Scientist: What is the target?

Colleague: A DUF2521 family protein from Priestia, or possibly one domain of it. The site is mostly helical and mixes charged side chains with hydrophobic ones.

Scientist: The target sequence is: MTVITTFKERRREKEMKYERKVMSGISLEKLYKEMMRYFQPLMFYSTKNNRSVEEGCLDIAVEAFLLGAKYSRFGYYGEQEEKVRARSEKEGKKLVSALFDYLSFWTEDHYELPTGDGLYMLCEAYVDGWWTEGFRFGKKRYALKLS

The starting design, a 94-residue minibinder, is: SEEEQQFFLELRVAFRSPDFGRVFSLSQFRDRFEELPPEDRKQFIEDFQEALDRFGGNFEKLAEAFIEALRRFGLDEDAERAEAAEEAAREAER

Computed backbone of the complex, before any changes:
């Protein structure tokens, strides 16, 4: 018997199904457009493995979107977006810090790239933007009741 | 296409593990995937969608199905990297 149905495996199947539905709210075109809007200098002045920088930015965007969607039910029940954002602040700060540390590794050698504080502010805005997209999309999905 | 956009988003979600991602490059796979004939790309996506429906909560089985599809469509280097990535993700389980 290849399937030993455990509580852990059942819960993960449910999470994957939900995440796939939420991901339908993300445009790949928008992912790349927003990445370029915030981090275009890093893309032009990165060393030979630009794909690594790109993948990190895309991974954080996906995580921020899912985080916003995770908290969207509070907004569905009437809580203001800024208050809901505060509920996830600790998790959001971890994403910002992870992106900042990752991109800081790639910016040390380029004089035209944002400095530490400036880069951190860009990371905050990028993560917050994707959190907001996920939050708003998640509110719509919550109203439809996931099956 | 929109179908391919959704496919890559689903891959990104399915294989989110940092240990898997450190070894298997989704972007390198994408480059080779896009060189496949359109019929093969469509069939690959359909095969993986079926695996997601059947094995979505089981990382090991999902990774095995992905590796089998990679080999079936001649993406042997990506298959070898995906095997190594699965093993890395298993070792990190501890």
């Amino acid at each position: 018997m290849t399937v030993i149905t455990t509580f852990k495996e059942r819960r993960r199947e449910k999470e994957m199904k939900y995440e796939r539905k939420v991901m339908s709210g993300i445009s790949l075109e928008k992912l790349y457009k927003e990445m370029m809007r915030y981090f275009q200098p890093l893309m032009f002045y990165s060393t030979k493995n630009n794909r690594s920088v790109e993948e990190g930015c895309l991974d954080i965007a996906v995580e921020a979107f899912l985080l916003g969607a995770k908290y969207s039910r509070f907004g569905y029940y009437g809580e203001q977006e800024e208050k809901v954002r505060a509920r996830s602040e600790k998790e959001g700060k971890k994403l910002v810090s992870a992106l900042f540390d990752y991109l800081s590794f790639w910016t040390e050698d380029h004089y035209e790239l944002p400095t530490g504080d400036g880069l951190y502010m860009l990371c905050e805005a990028y993560v917050d933007g994707w959190w907001t997209e996920g939050f708003r999309f998640g509110k719509k999905r919550y109203a439809l009741k996931l099956s | 296409s929109e179908e391919e956009q959704q496919f890559f988003l689903e891959l990104r979600v399915a294989f989110r593990s940092p240990d898997f991602g450190r070894v298997f490059s989704l972007s390198q796979f994408r480059d080779r995937f896009e060189e496949l004939p359109p019929e093969d790309r469509k069939q690959f996506i359909e095969d993986f969608q079926e695996a997601l429906d059947r094995f979505g909560g089981n990382f090991e089985k999902l990774a095995e199905a992905f590796i089998e599809a990679l080999r079936r469509f001649g993406l042997d280097e990506d298959a070898e990297r995906a095997e190594a990535a699965e093993e890395a993700a298993r070792e990190a389980e501890r």

How should I read the comparisons?

Colleague: Every structure and binding verdict here comes from computation, not measurement. Each variant is compared with the reference, the best design so far.

Scientist: What does glutamine 6 to arginine do, in the binder's first helix?

Colleague: It is expected to help, and it becomes the reference. Gln6 has no lasting target contact, whereas Arg6 hydrogen-bonds to the backbone of target Ile26 and rests against Leu28. Its length and hydrogen-bond donors probably suit that exposed loop backbone.

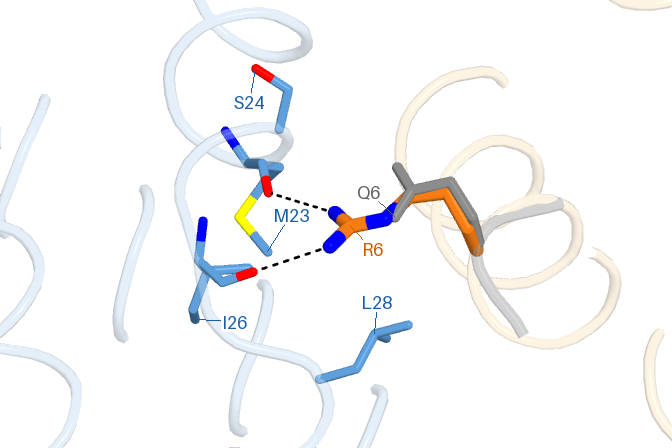
Glutamine 6 to arginine near target Met23, Ile26 and Leu28, with the old binder overlaid on the new pose, the old side chain gray, the new one orange and target residues blue. Here and below, any dashes link polar atoms that lie close in one sampled model; the text goes by what most predictions agree on, which may be fewer bonds.

Scientist: And glutamate 10 to aspartate in helix 1, with serine 27 to glycine in helix 3?

Colleague: The pair is predicted to boost binding and is kept, though the contacts don't explain why. Position 10 stays off the target, and position 27 only grazes target Arg51 and Glu55 either way. Binder Arg6 even loses its hydrogen bond, and Arg30 a salt bridge to target Glu55.

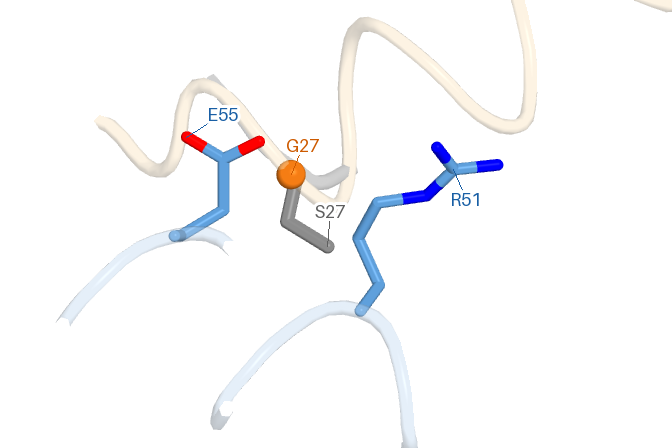
Serine 27 to glycine beside target Arg51 and Glu55.

Scientist: What about serine 17 to arginine in a loop, with phenylalanine 48 to methionine in helix 4?

Colleague: This variant is predicted to be advantageous and takes over as the reference. Neither old residue holds a target contact, nor does Met48, and Arg17 brings a like charge near target Arg12. Any benefit may be indirect: binder Leu9 now meets target Leu31, and the Leu52 backbone hydrogen-bonds to target Arg20.

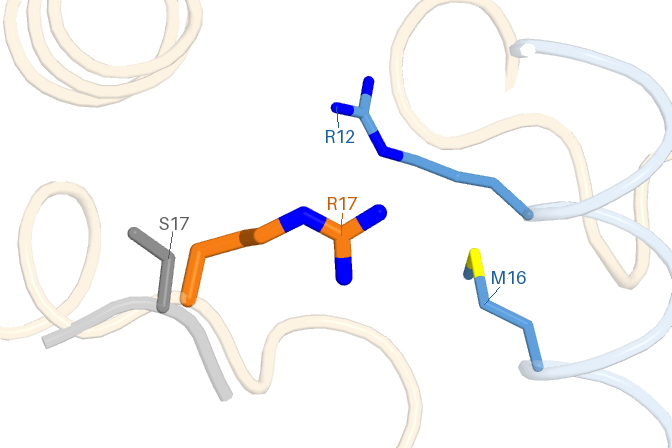
Serine 17 to arginine near target Arg12 and Met16.

Scientist: How does arginine 16 to lysine, in that loop, fare with arginine 30 to leucine in helix 3?

Colleague: They are expected to hurt badly, so the reference stands. Lys16 keeps the salt bridges to target Glu19 and Glu63 but loses contact with Leu66. Leu30 gives up a salt bridge to target Glu54 and hardly reaches Arg51. Either loss could be responsible.

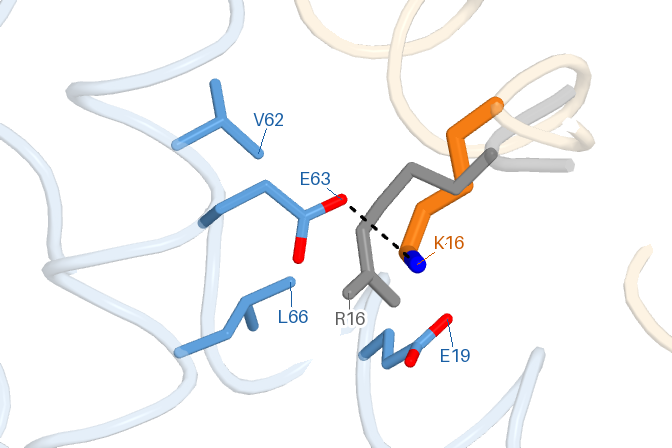
Arginine 16 to lysine among target Glu19, Val62, Glu63 and Leu66.

Scientist: Suppose arginine 12 goes to asparagine in helix 1, and glutamate 34 to tyrosine in helix 3?

Colleague: That is predicted to be severely damaging and is dropped. In the reference, binder Arg12 pairs with target Glu55 and Asp59 and lies against Leu58, while Glu34 pairs with target Arg51. The variant cannot be placed reliably, plausibly because both charges are gone.

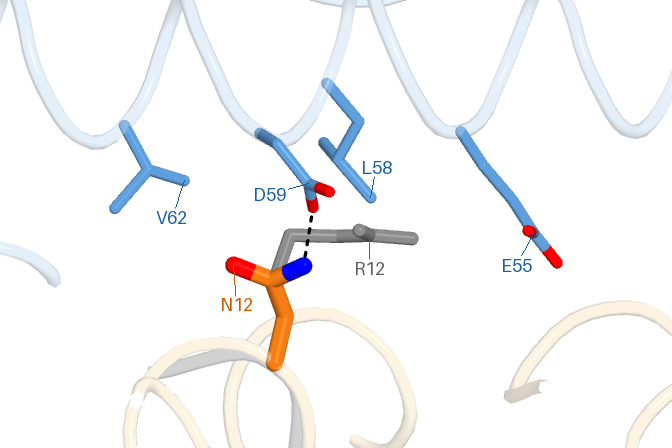
Arginine 12 to asparagine, with target Glu55, Leu58, Asp59 and Val62.

Scientist: And glutamine 28 to glutamate, also in helix 3?

Colleague: It is predicted to be tolerated, with no real gain, so Gln28 stays. Neither side chain engages the target, which probably explains the indifference.

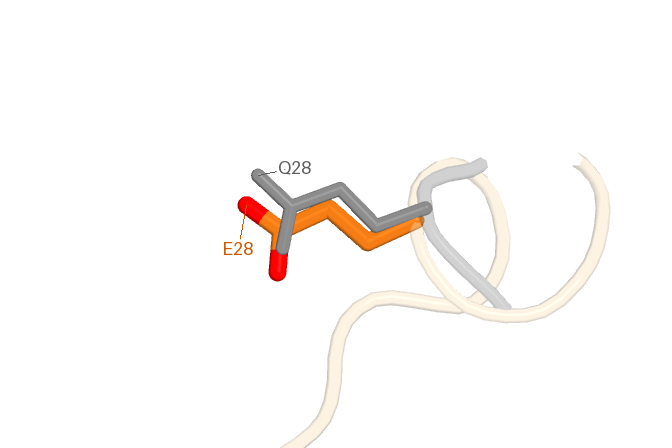
Glutamine 28 to glutamate, with no target residue close enough to draw.

Scientist: What happens with glycine 27 to glutamate, plus phenylalanine 59 to histidine in helix 5?

Colleague: Predicted binding diminishes, and neither swap is kept. Unlike glycine, Glu27 presses against target Arg51, Ser52 and Glu55 and hydrogen-bonds to Ser52. His59 touches target Met16 as Phe59 does, while binder Glu93 loses its packing against target Arg12. An acid beside Glu55, or a more polar ring on methionine, might outweigh the new bonds.

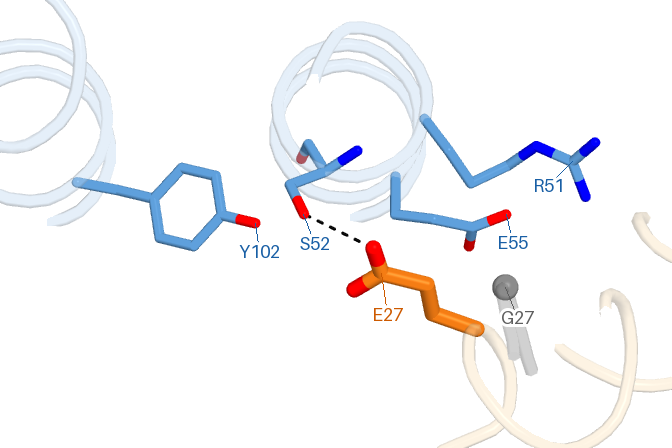
Glycine 27 to glutamate near target Arg51, Ser52, Glu55 and Tyr102.

Scientist: How about glycine 21 to lysine in helix 2?

Colleague: This swap is expected to help and joins the reference. Where glycine makes no contact, Lys21 forms a salt bridge with target Glu63, likely benefiting from the acidic patch there. Binder Leu62 also gains contact with target Met16.

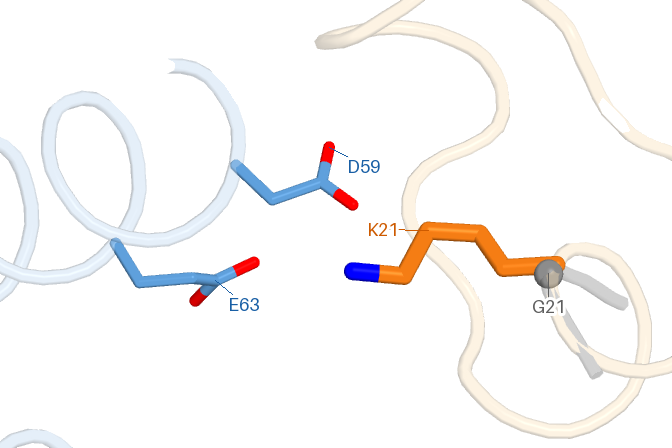
Glycine 21 to lysine beside target Asp59 and Glu63.

Scientist: What if arginine 6 goes to threonine, aspartate 31 to isoleucine in helix 3, and glycine 57 to asparagine in a loop?

Colleague: Together they are predicted to be damaging and are set aside. Arg6 by now hydrogen-bonds to the backbones of target Met23 and Ile26, whereas Thr6 merely brushes Leu28. Ile31 touches target Arg51 but cannot keep the aspartate's salt bridge. Asn57 fits more closely than glycine against target Glu13 and Lys17, bonding to the latter's backbone, but apparently does not compensate.

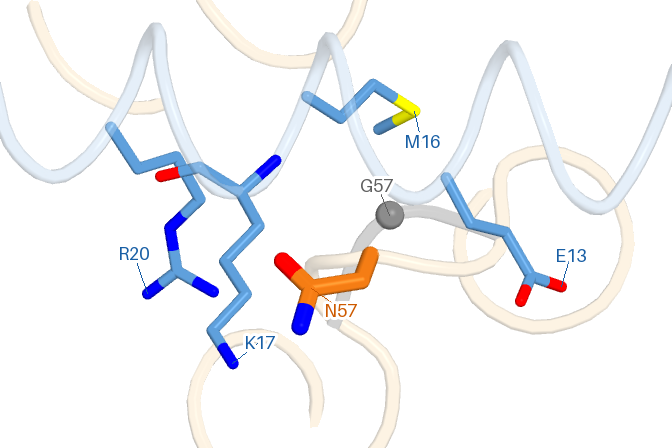
Glycine 57 to asparagine near target Glu13, Met16, Lys17 and Arg20.

Scientist: And leucine 9 to phenylalanine with arginine 12 to valine, both in helix 1?

Colleague: A large drop in binding is predicted, leaving the reference unchanged. Phe9 extends leucine's contacts with target Leu28 and Leu31 to Met23, Ile26 and Val62. But Val12 only touches target Asp59, with both salt bridges gone, and binder Lys21 loses its bridge to Glu63. Extra hydrophobic contact seems not to replace charge pairing, though the phenylalanine could also contribute to the drop.

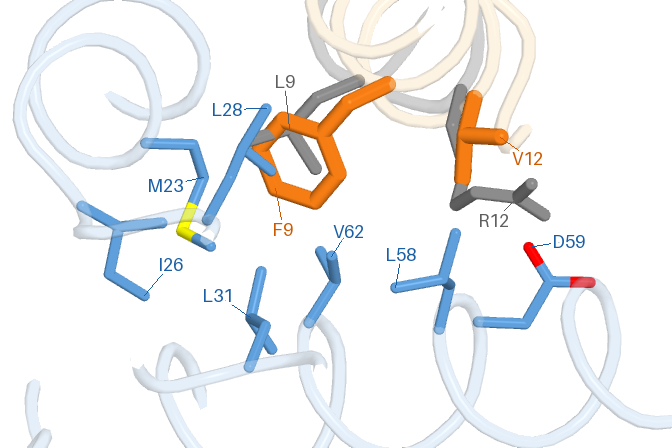
Leucine 9 to phenylalanine and arginine 12 to valine, with target Met23, Leu28, Leu31, Leu58 and Asp59.

Scientist: What about glutamate 2 to tyrosine, aspartate 19 to glutamate and aspartate 47 to glutamate, in helices 1, 2 and 4?

Colleague: The trio is predicted to boost binding and is carried forward. Tyr2 lies against target Leu28, which glutamate scarcely reaches. Positions 19 and 47 stay off the target, and binder Leu62 loses its contact with Met16. No single swap can be credited.

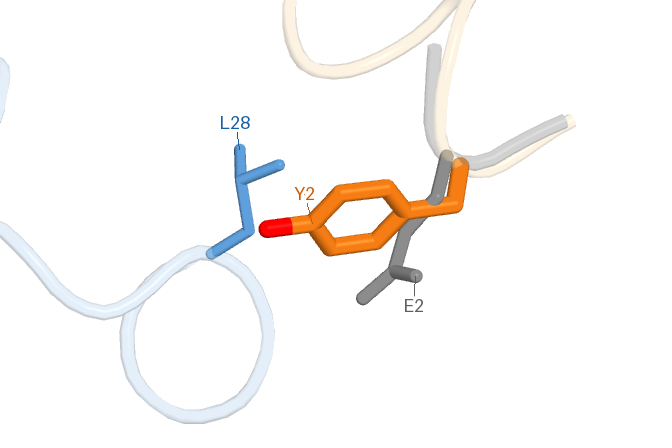
Glutamate 2 to tyrosine beside target Leu28.

Scientist: And arginine 6 to glutamine with glutamate 93 to alanine, in helix 6?

Colleague: They are expected to hurt and are not adopted. Gln6 touches target Leu28 but lacks the backbone hydrogen bonds. Ala93 forfeits a salt bridge to target Arg12, although it also removes a like charge near Glu9.

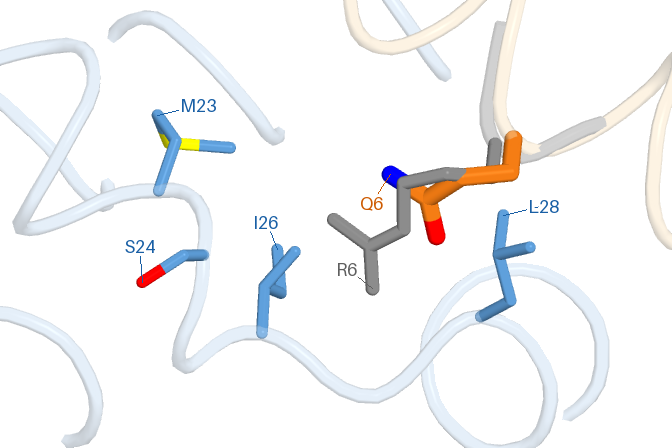
Arginine 6 to glutamine near target Met23, Ser24, Ile26 and Leu28.

Scientist: What does arginine 6 to glutamine do alone?

Colleague: It too is predicted to diminish binding, so Arg6 stays. Contact with target Leu28 survives, pointing to the lost bonds with Met23 and Ile26 as the likely cause. The role of binder Glu93 remains unsettled.

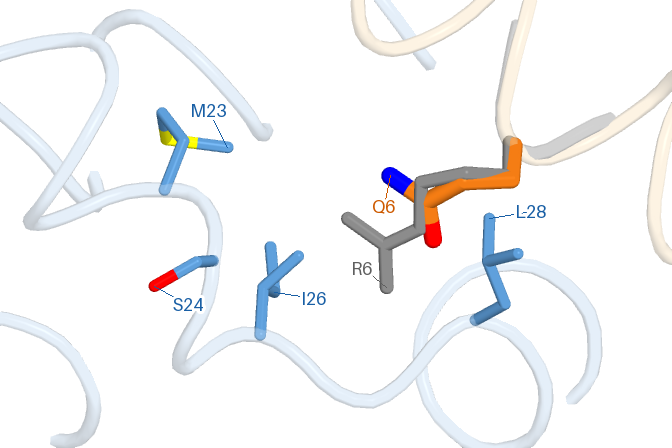
Arginine 6 to glutamine as a single swap, with target Met23, Ile26 and Leu28.

Scientist: How does arginine 16 to tryptophan fare?

Colleague: It is expected to hurt greatly and is rejected. No dependable binding arrangement emerges. A bulky neutral ring presumably cannot replace a side chain that pairs with target Glu19 and Glu63 while lying against Leu66.

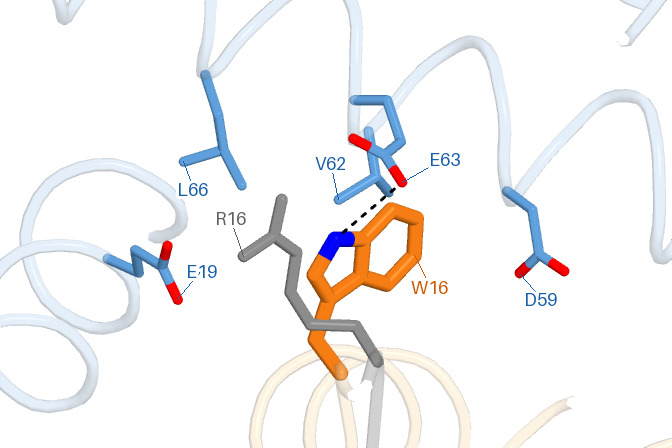
Arginine 16 to tryptophan among target Glu19, Asp59, Val62, Glu63 and Leu66.

Scientist: And tyrosine 2 to alanine?

Colleague: Predicted binding is essentially unchanged, and the reference keeps Tyr2. Alanine nearly loses touch with target Leu28, so the ring's contact appears dispensable and may not explain the earlier trio's gain.

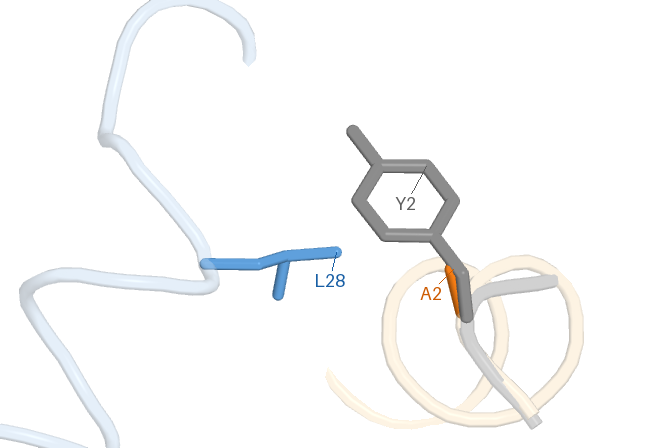
Tyrosine 2 to alanine beside target Leu28.

Scientist: Which design comes out best?

Colleague: The current reference, carrying Tyr2, Arg6, Asp10, Arg17, Glu19, Lys21, Gly27, Glu47 and Met48. It is predicted to bind far better than the start, with a confidently modelled interface. Its sequence is: SYEEQRFFLDLRVAFRRPEFKRVFSLGQFRDRFEELPPEDRKQFIEEMQEALDRFGGNFEKLAEAFIEALRRFGLDEDAERAEAAEEAAREAER

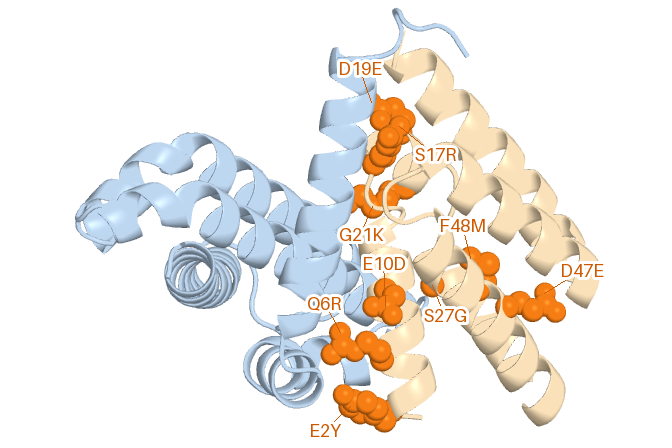
The final complex, with the target pale blue, the binder pale orange and side chains that differ from the start as orange spheres.

Scientist: So what does this target want from a binder?

Colleague: The predictions favor long, positive side chains facing its acidic patch: binder Arg12 to target Glu55 and Asp59, Arg16 to Glu19 and Glu63, and Lys21 to Asp59 and Glu63. They also favor binder Arg6 reaching the backbone of target Met23 and Ile26.

In the modelled interface, binder Leu9 and Val13 cover target Leu28, Leu31 and Met23. Binder Asp31 and Glu34 pair with target Arg51, and Arg30 with Glu54, although none of these is changed alone. Positions 2 and 28 look forgiving.

The predictions argue against shortening Arg6, putting tryptophan at 16, or trading salt bridges for neutral contacts, particularly at 12, where the evidence comes from paired swaps.